# Reading a modelled interface on a KTSC domain-containing protein, one mutation set at a time

The target is the KTSC domain-containing protein from Idiomarina ramblicola, and the binder is a 74-residue minibinder.

Target sequence: MFKRIQEQTHQLGDTQITVSYDRLTSRFVITSGSEVSYSKLLFFIPFTTSKVSISQTIYSVKILSLIIWRAKLLHNGLTVIPELLEKRRSKSIGSLVYSTLMGVLRVFS

Starting binder: QNHNSSSSRQIKVLFALIFLGIFKSFVEKVISQARRKAEEEDDDDVVELVDKIRETLQFNFYFFIFMIIKLASQ

This is the structural model for those sequences.
Amino acid sequence: MFKRIQEQTHQLGDTQITVSYDRLTSRFVITSGSEVSYSKLLFFIPFTTSKVSISQTIYSVKILSLIIWRAKLLHNGLTVIPELLEKRRSKSIGSLVYSTLMGVLRVFS
Amino acid sequence: QNHNSSSSRQIKVLFALIFLGIFKSFVEKVISQARRKAEEEDDDDVVELVDKIRETLQFNFYFFIFMIIKLASQ
């Protein structure tokens, strides 16, 4: 079944965070416990960097929302979580590769 | 007056190529915006990734153009 909300849980020190992306609205959310730590609409925003406070520690989130997806979390310039939505990234890469291969096959068949 | 299907097909191909050109221009603007922001933040990894995305999309646009012209010549 087609899934509207893509989400993944990460362990950040002693804190568990849940990252979600709504494919219909383009809303990206980071939740710590029951509290929303970060929320942004990525509509027409292909690359953005924002600061986010999680458990009184300031992190940076970098989001590439193009045909290829990448979202990572940084602390003091160092990557602490290399990809926040692993399935979304792998699906975006797979889709682009598949589109290119099908294009080649159609041109040369 | 002879309204052959060859003229109608050529008009459809022309509109398809114009639409594809407009769409490609829009996609290039979005990619350029992302690249500029990554350059401003001195994020070489993102710049490299965006450049690879641009190259791959250019191949895809090239294949679509070629396929449209090939079908129009049938």
């Amino acid at each position: 079944m087609f899934k509207r909300i893509q989400e993944q849980t990460h362990q950040l020190g002693d804190t568990q965070i849940t990252v979600s992306y709504d494919r219909l609205t383009s809303r990206f959310v980071i939740t710590s416990g029951s509290e929303v730590s970060y929320s942004k609409l990525l509509f027409f925003i292909p690359f953005t960097t924002s600061k986010v406070s999680i458990s009184q520690t300031i992190y940076s989130v970098k989001i590439l929302s193009l045909i290829i997806w990448r979202a990572k979390l940084l602390h003091n310039g160092l990557t602490v979580i290399p990809e926040l939505l692993e399935k979304r990234r792998s699906k975006s890469i797979g889709s682009l590769v598949y589109s290119t291969l099908m294009g080649v096959l159609r041109v040369f068949s | 007056q002879n309204h052959n299907s060859s003229s109608s097909r050529q008009i459809k191909v022309l509109f398809a190529l114009i639409f594809l050109g407009i769409f490609k221009s829009f996609v290039e603007k979005v990619i350029s915006q992302a690249r500029r922001k990554a350059e401003e933040e001195d994020d070489d990894d993102v710049v490299e990734l965006v450049d690879k995305i641009r190259e791959t999309l250019q191949f895809n646009f090239y294949f679509f153009i070629f396929m449209i012209i090939k079908l129009a010549s049938q």

Every structure and every binding outcome below is computed from a modelled interface; none has been measured in a lab.

## V30Q and N60H

In the starting binder, V30 on helix 1 packs on the target's P46. N60 on helix 2 hydrogen-bonds to the target's S99 and T100. What happens when V30 becomes glutamine and N60 becomes histidine?

Result: This variant scores above the start and becomes the running best. Q30 still packs on P46. H60 keeps both hydrogen bonds, adds one to the backbone of T100 and now packs on S99 too. A likely reason is that histidine's larger polar ring offers this polar patch more contact, though the two mutations were not separated.

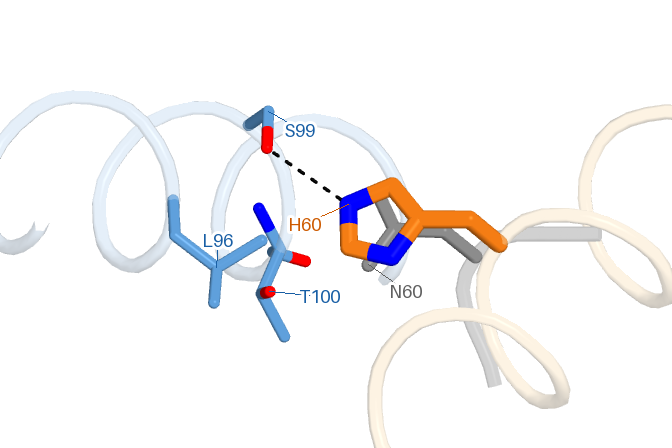
The N60H mutation beside the target's L96, S99 and T100, with the old side chain in gray, the new one in orange and the target in blue. Dashes in these pictures mark polar contacts in a single prediction; only those that persist from model to model count as bonds in the text.

## Q33L, T56L and H60Y

Q33 packs on the target's P46, T56 on its L96, and H60 sits on S99 and T100. Can three larger or greasier side chains do more here?

Result: Predicted affinity is much lower, so the running best stays. L33 and L56 keep their packing, and Y60 even reaches L96 as well as S99 and T100. The contacts at the mutated positions therefore don't explain the drop. The one visible loss is elsewhere, where the binder's K37 no longer packs on the target's F47.

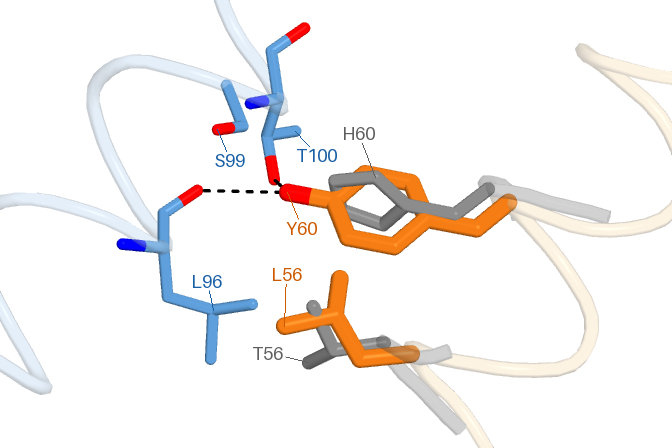
The H60Y and T56L mutations beside the target's L96, S99 and T100.

## V27Y and L49E

V27, on helix 1, has no lasting contact with the target. L49, on helix 2, packs on the target's L64. Does the interface accept a bulky tyrosine at the first and a negative charge at the second?

Result: The pair is predicted to be strongly deleterious and is dropped. The model gives no dependable placement for this variant, so there are no new contacts to read, and the result cannot be pinned on either mutation.

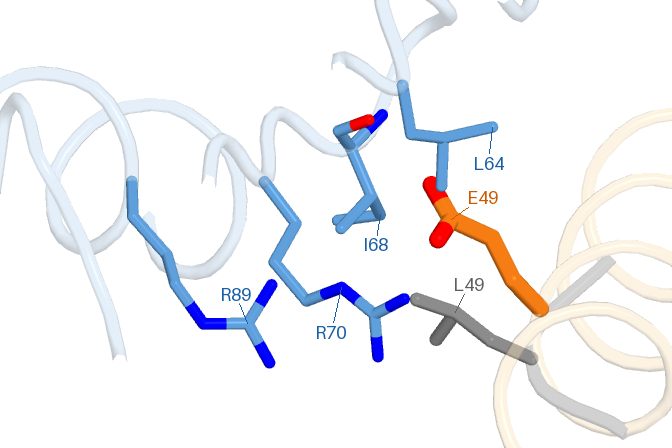
The L49E mutation laid onto the earlier design's pose, near the target's L64, I68, R70 and R89.

## F64Q and K70S

F64 makes no steady contact with the target, while K70, near the end of helix 2, only grazes its R106 and S109. Is there anything to lose by making both smaller and polar?

Result: The variant ranks worse than the running best, which is kept. Q64 finds no steady partner, S70 loses even the light touch, and H60 gives up its hydrogen bond to the target's S99. Serine is much shorter than lysine, which probably explains the lost reach at 70, but the share of each mutation is unknown.

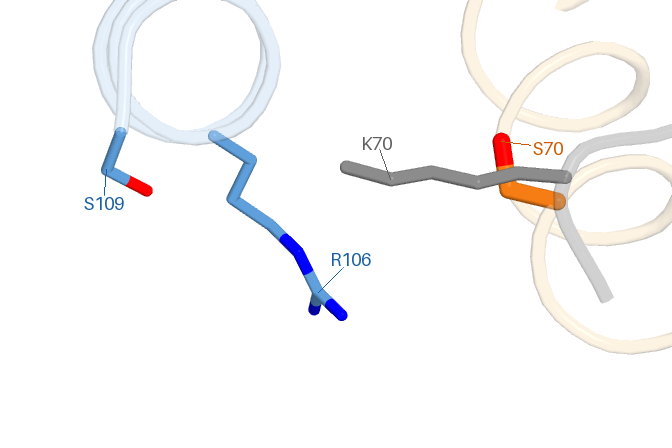
The K70S mutation beside the target's R106 and S109.

## Q30V and K70I

Q30 packs on the target's P46, and K70 lightly touches R106 and S109. How does the binder fare with valine back at 30 and isoleucine at 70?

Result: It scores far below the running best, which carries on unchanged. The modelled pose is too uncertain to supply contacts. Isoleucine does remove a positive charge and a polar group at 70, but whether that or the return to V30 matters more is open.

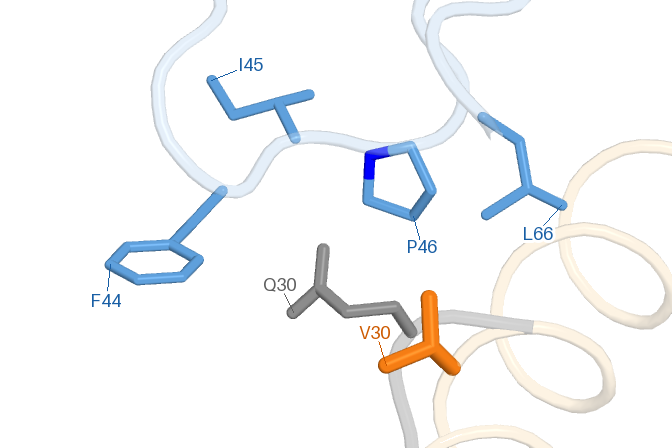
The Q30V mutation near the target's F44, I45, P46 and L66.

## V46T and M67S

At the start of helix 2, V46 packs on the target's F47. Further along, M67 makes slight contact with R106. What do two small polar side chains change?

Result: The variant is predicted to improve binding and becomes the running best. T46 still packs on F47 and gains a hydrogen bond to the target's R70, while S67 touches R106 as lightly as before. The gain plausibly comes from threonine's hydroxyl, since valine cannot make that bond, but M67S came along and was not tested alone.

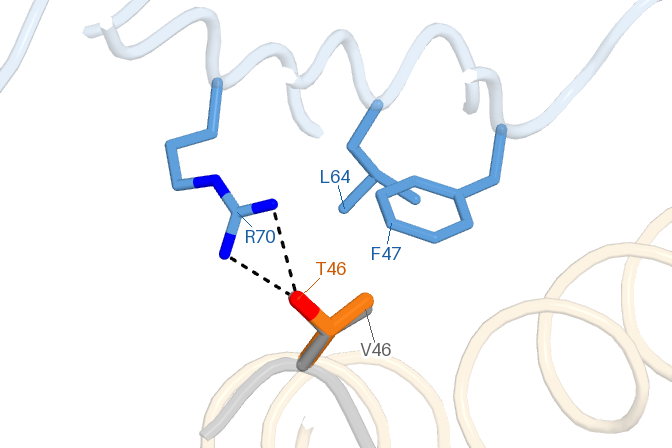
The V46T mutation beside the target's F47, L64 and R70.

## A38L, V50A and K70L

A38 packs on the target's F47, V50 lies loosely against L64 and L66, and K70 brushes R106. Would more bulk at 38 and 70, with less at 50, suit the target?

Result: Predicted affinity is much lower, and the set is discarded. The model settles on no reliable pose. Leucine at 38 may be too large where alanine already packs, but with three changes at once that is only a possibility.

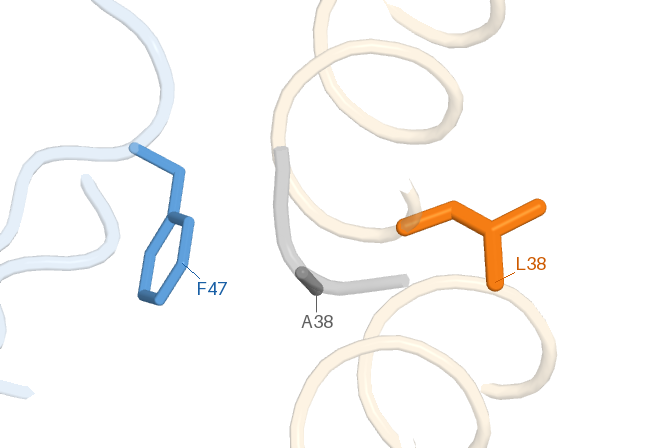
The A38L mutation laid onto the earlier design's pose, near the target's F47.

## K37I and E41S

K37 packs on the target's F47. One turn along helix 1, E41 hydrogen-bonds to T49, packs on it and forms a salt bridge with K62. Does the interface depend on these charged side chains?

Result: This variant ranks worse, and the running best stands. I37 still packs on F47, but S41 has no steady contact at all. The likelier cause is therefore at 41, where a short, uncharged serine cannot pair with a lysine.

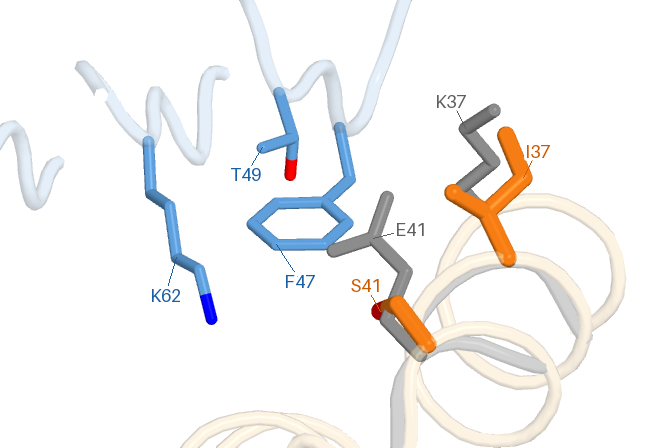
The E41S and K37I mutations beside the target's F47, T49 and K62.

## S8A, E39K and L49E

S8 and E39 have no steady target contact, and L49 packs on the target's L64. With threonine now at 46, how does glutamate at 49 behave?

Result: The set is predicted to be neutral, so the running best is not replaced. A8 and K39 stay clear of the target. E49 keeps its packing on L64 and adds salt bridges with R70 and R89, as an acid between two arginines might. Why those bridges bring no predicted gain is not evident from the contacts.

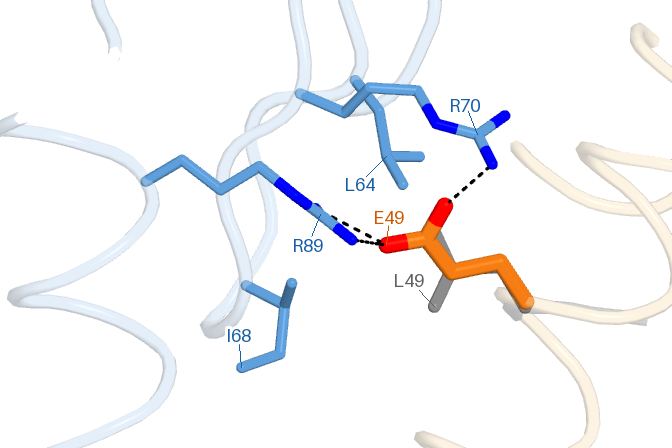
The L49E mutation beside the target's L64, I68, R70 and R89.

## I11R, L49E and F64Q

I11 and F64 have no steady target contact; L49 packs on the target's L64. Does glutamate at 49 fare differently in this company?

Result: The variant scores above the running best and takes its place. E49 packs on L64 and R70 and bridges R70 and R89. Q64 now hydrogen-bonds to the backbone of S99, while R11 touches nothing steadily. I31, V50 and L57 also gain packing, though H60 loses its bond to S99. The new polar contacts probably help, but no single mutation can claim the gain.

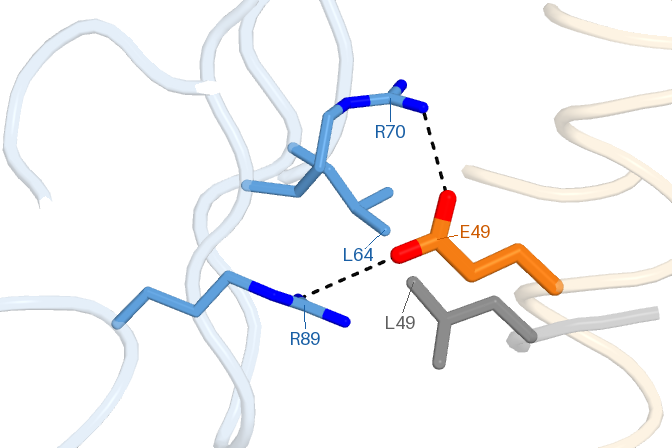
The L49E mutation beside the target's L64, R70 and R89.

## E41V and V50A

E41 hydrogen-bonds to the target's T49 and bridges K62, and V50 packs on L64. What if the acid becomes greasy and the valine shrinks?

Result: This is predicted to impair binding severely, and the running best is kept. No trustworthy pose emerges. Valine cannot form a salt bridge with K62, which fits the fall, yet the smaller alanine at 50 may contribute too.

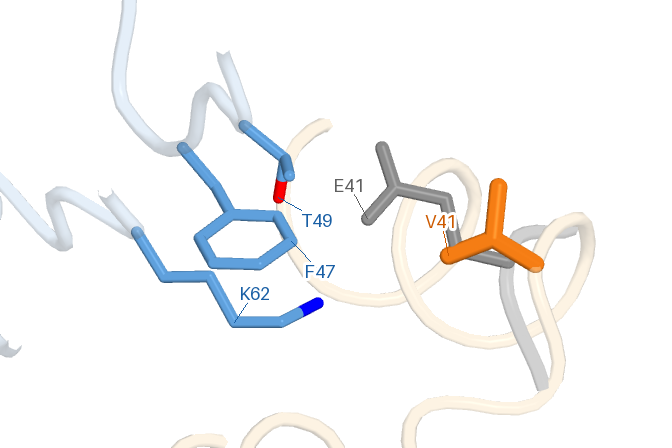
The E41V mutation laid onto the earlier design's pose, near the target's F47, T49 and K62.

## T46Y and K70Q

T46 packs on the target's F47 and hydrogen-bonds to R70. K70 now hydrogen-bonds to the backbone of R106, V107 and S109 and packs on V107. Can a large aromatic at 46 and a neutral side chain at 70 hold on as well?

Result: The variant ranks far worse and goes no further. Y46 spreads over F47, K62, L64, R70 and K72, and hydrogen-bonds to the backbone of K62 and K72. Q70, however, has no steady contact. Losing everything K70 held is a plausible cause, and the extra contacts at 46 evidently don't make up the difference.

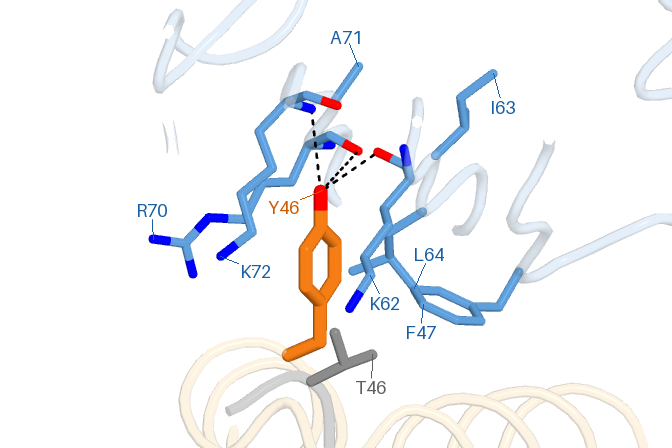
The T46Y mutation among the target's F47, K62, I63, L64, R70, A71 and K72.

## K37E and S67D

K37 packs on the target's F47, and S67 sits lightly against G103, R106 and V107. Does adding two acids help against a target rich in basic residues?

Result: Predicted affinity is lower, leaving the running best in place. D67 does gain a salt bridge with R106, as opposite charges would suggest. But E37 only skims F47 and T48, and packing by D43, E49 and V50 is lost elsewhere. Those losses may outweigh the new bridge.

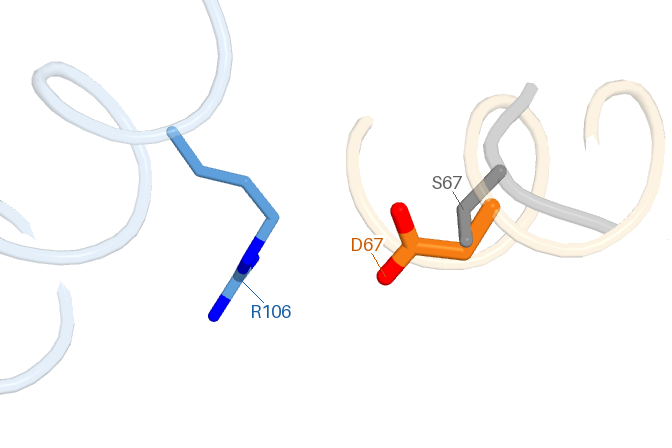
The S67D mutation beside the target's R106, with the old binder laid onto the new pose.

## A34S and F63L

A34 packs on the target's P46. F63 packs on V104, V107 and F108. How sensitive are these two spots to modest changes?

Result: The variant scores below the running best and is set aside. S34 is left with only loose contacts, and L63 loses F108 while picking up G103. Q64 also drops its bond to the backbone of S99. Swapping an aromatic ring for a smaller side chain probably weakens this greasy patch, though A34S may share the blame.

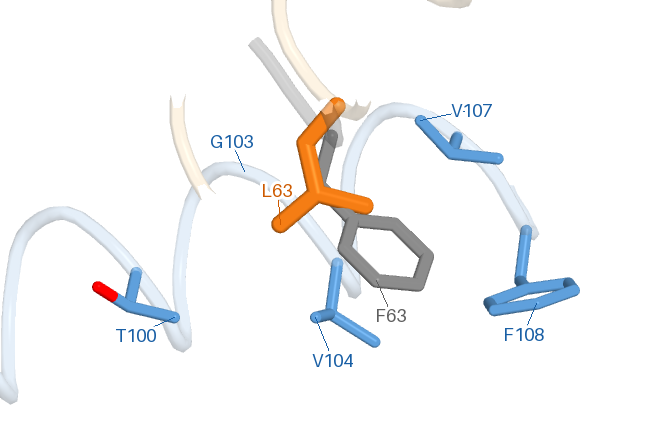
The F63L mutation beside the target's T100, G103, V104, V107 and F108.

## F23W, A34F and K70N

F23 lightly touches the target's I67, A34 packs on P46, and K70 holds the backbone of R106, V107 and S109. Do larger aromatics on helix 1, with a shorter polar residue at 70, fit?

Result: Predicted binding is far poorer, and the running best remains. The model offers no dependable pose. Phenylalanine is much bulkier than alanine and may crowd position 34, but this set cannot isolate it.

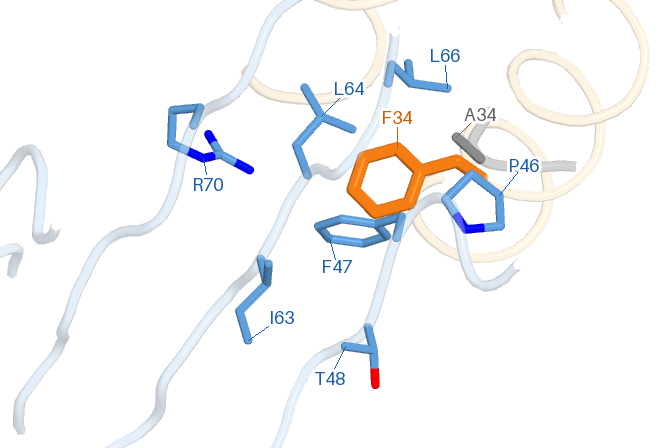
The A34F mutation laid onto the earlier design's pose, near the target's P46, F47, T48, I63, L64, L66 and R70.

## F23I, Q30E and F66E

F23 grazes the target's I67, Q30 packs on P46, and F66 packs on V107. What follows from a smaller side chain at 23 and acids at 30 and 66?

Result: The set is predicted to be strongly deleterious and is not adopted. Its pose is unreliable, so contacts cannot be compared. A charge at 66, in place of an aromatic facing a valine, is a reasonable suspect, but not a proven one.

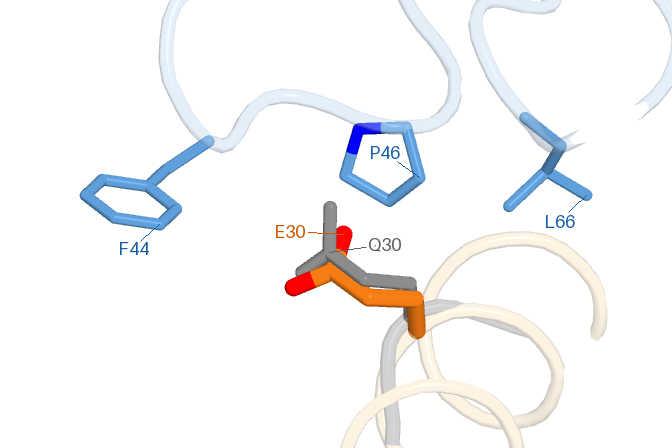
The Q30E mutation near the target's F44, P46 and L66.

## The final design

The overall best is the variant that added I11R, L49E and F64Q to V30Q, N60H, V46T and M67S. It is predicted to rank far better than the start.

Final binder: QNHNSSSSRQRKVLFALIFLGIFKSFVEKQISQARRKAEEEDDDDTVEEVDKIRETLQFHFYFQIFSIIKLASQ

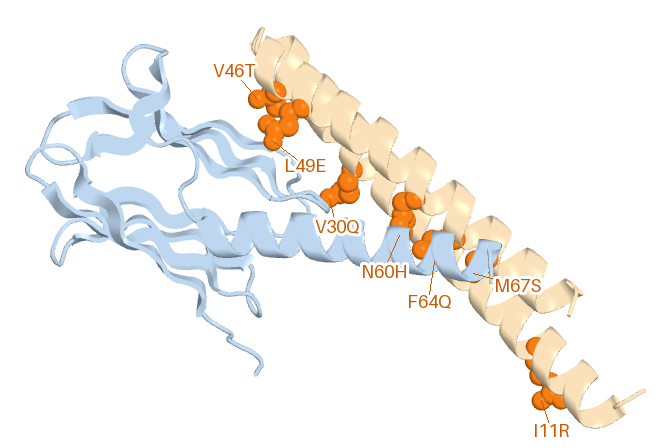
The whole modelled complex, with the target in pale blue, the binder in pale orange and the changed side chains as orange spheres.

## What this target wants from a binder

The predictions favor a greasy core with well-placed polar and charged groups around it. On helix 1, small A34 and A38 pack on the target's P46 and F47; every replacement tried there sat in a losing set. E41 looks important for its pairing with K62, since both the serine and valine variants fell.

On helix 2, threonine at 46 suits F47 and R70, and glutamate at 49 can bridge R70 and R89. Its record is mixed, however: poor beside V27Y, neutral in one set and part of a gain in another. Histidine at 60 suits S99 and T100. Aromatic F63 and F66 cover V104, V107 and F108, and K70 is best left as lysine, because all five sets that replaced it ranked worse.

The predictions advise against trimming V50, adding bulk at 34 or 38, or removing the acid at 41. They also warn against counting contacts alone: tyrosine at 46 and at 60 touched more of the target, yet both sets ranked far worse. Most mutations came in groups, so these are leanings to test one at a time, not settled rules.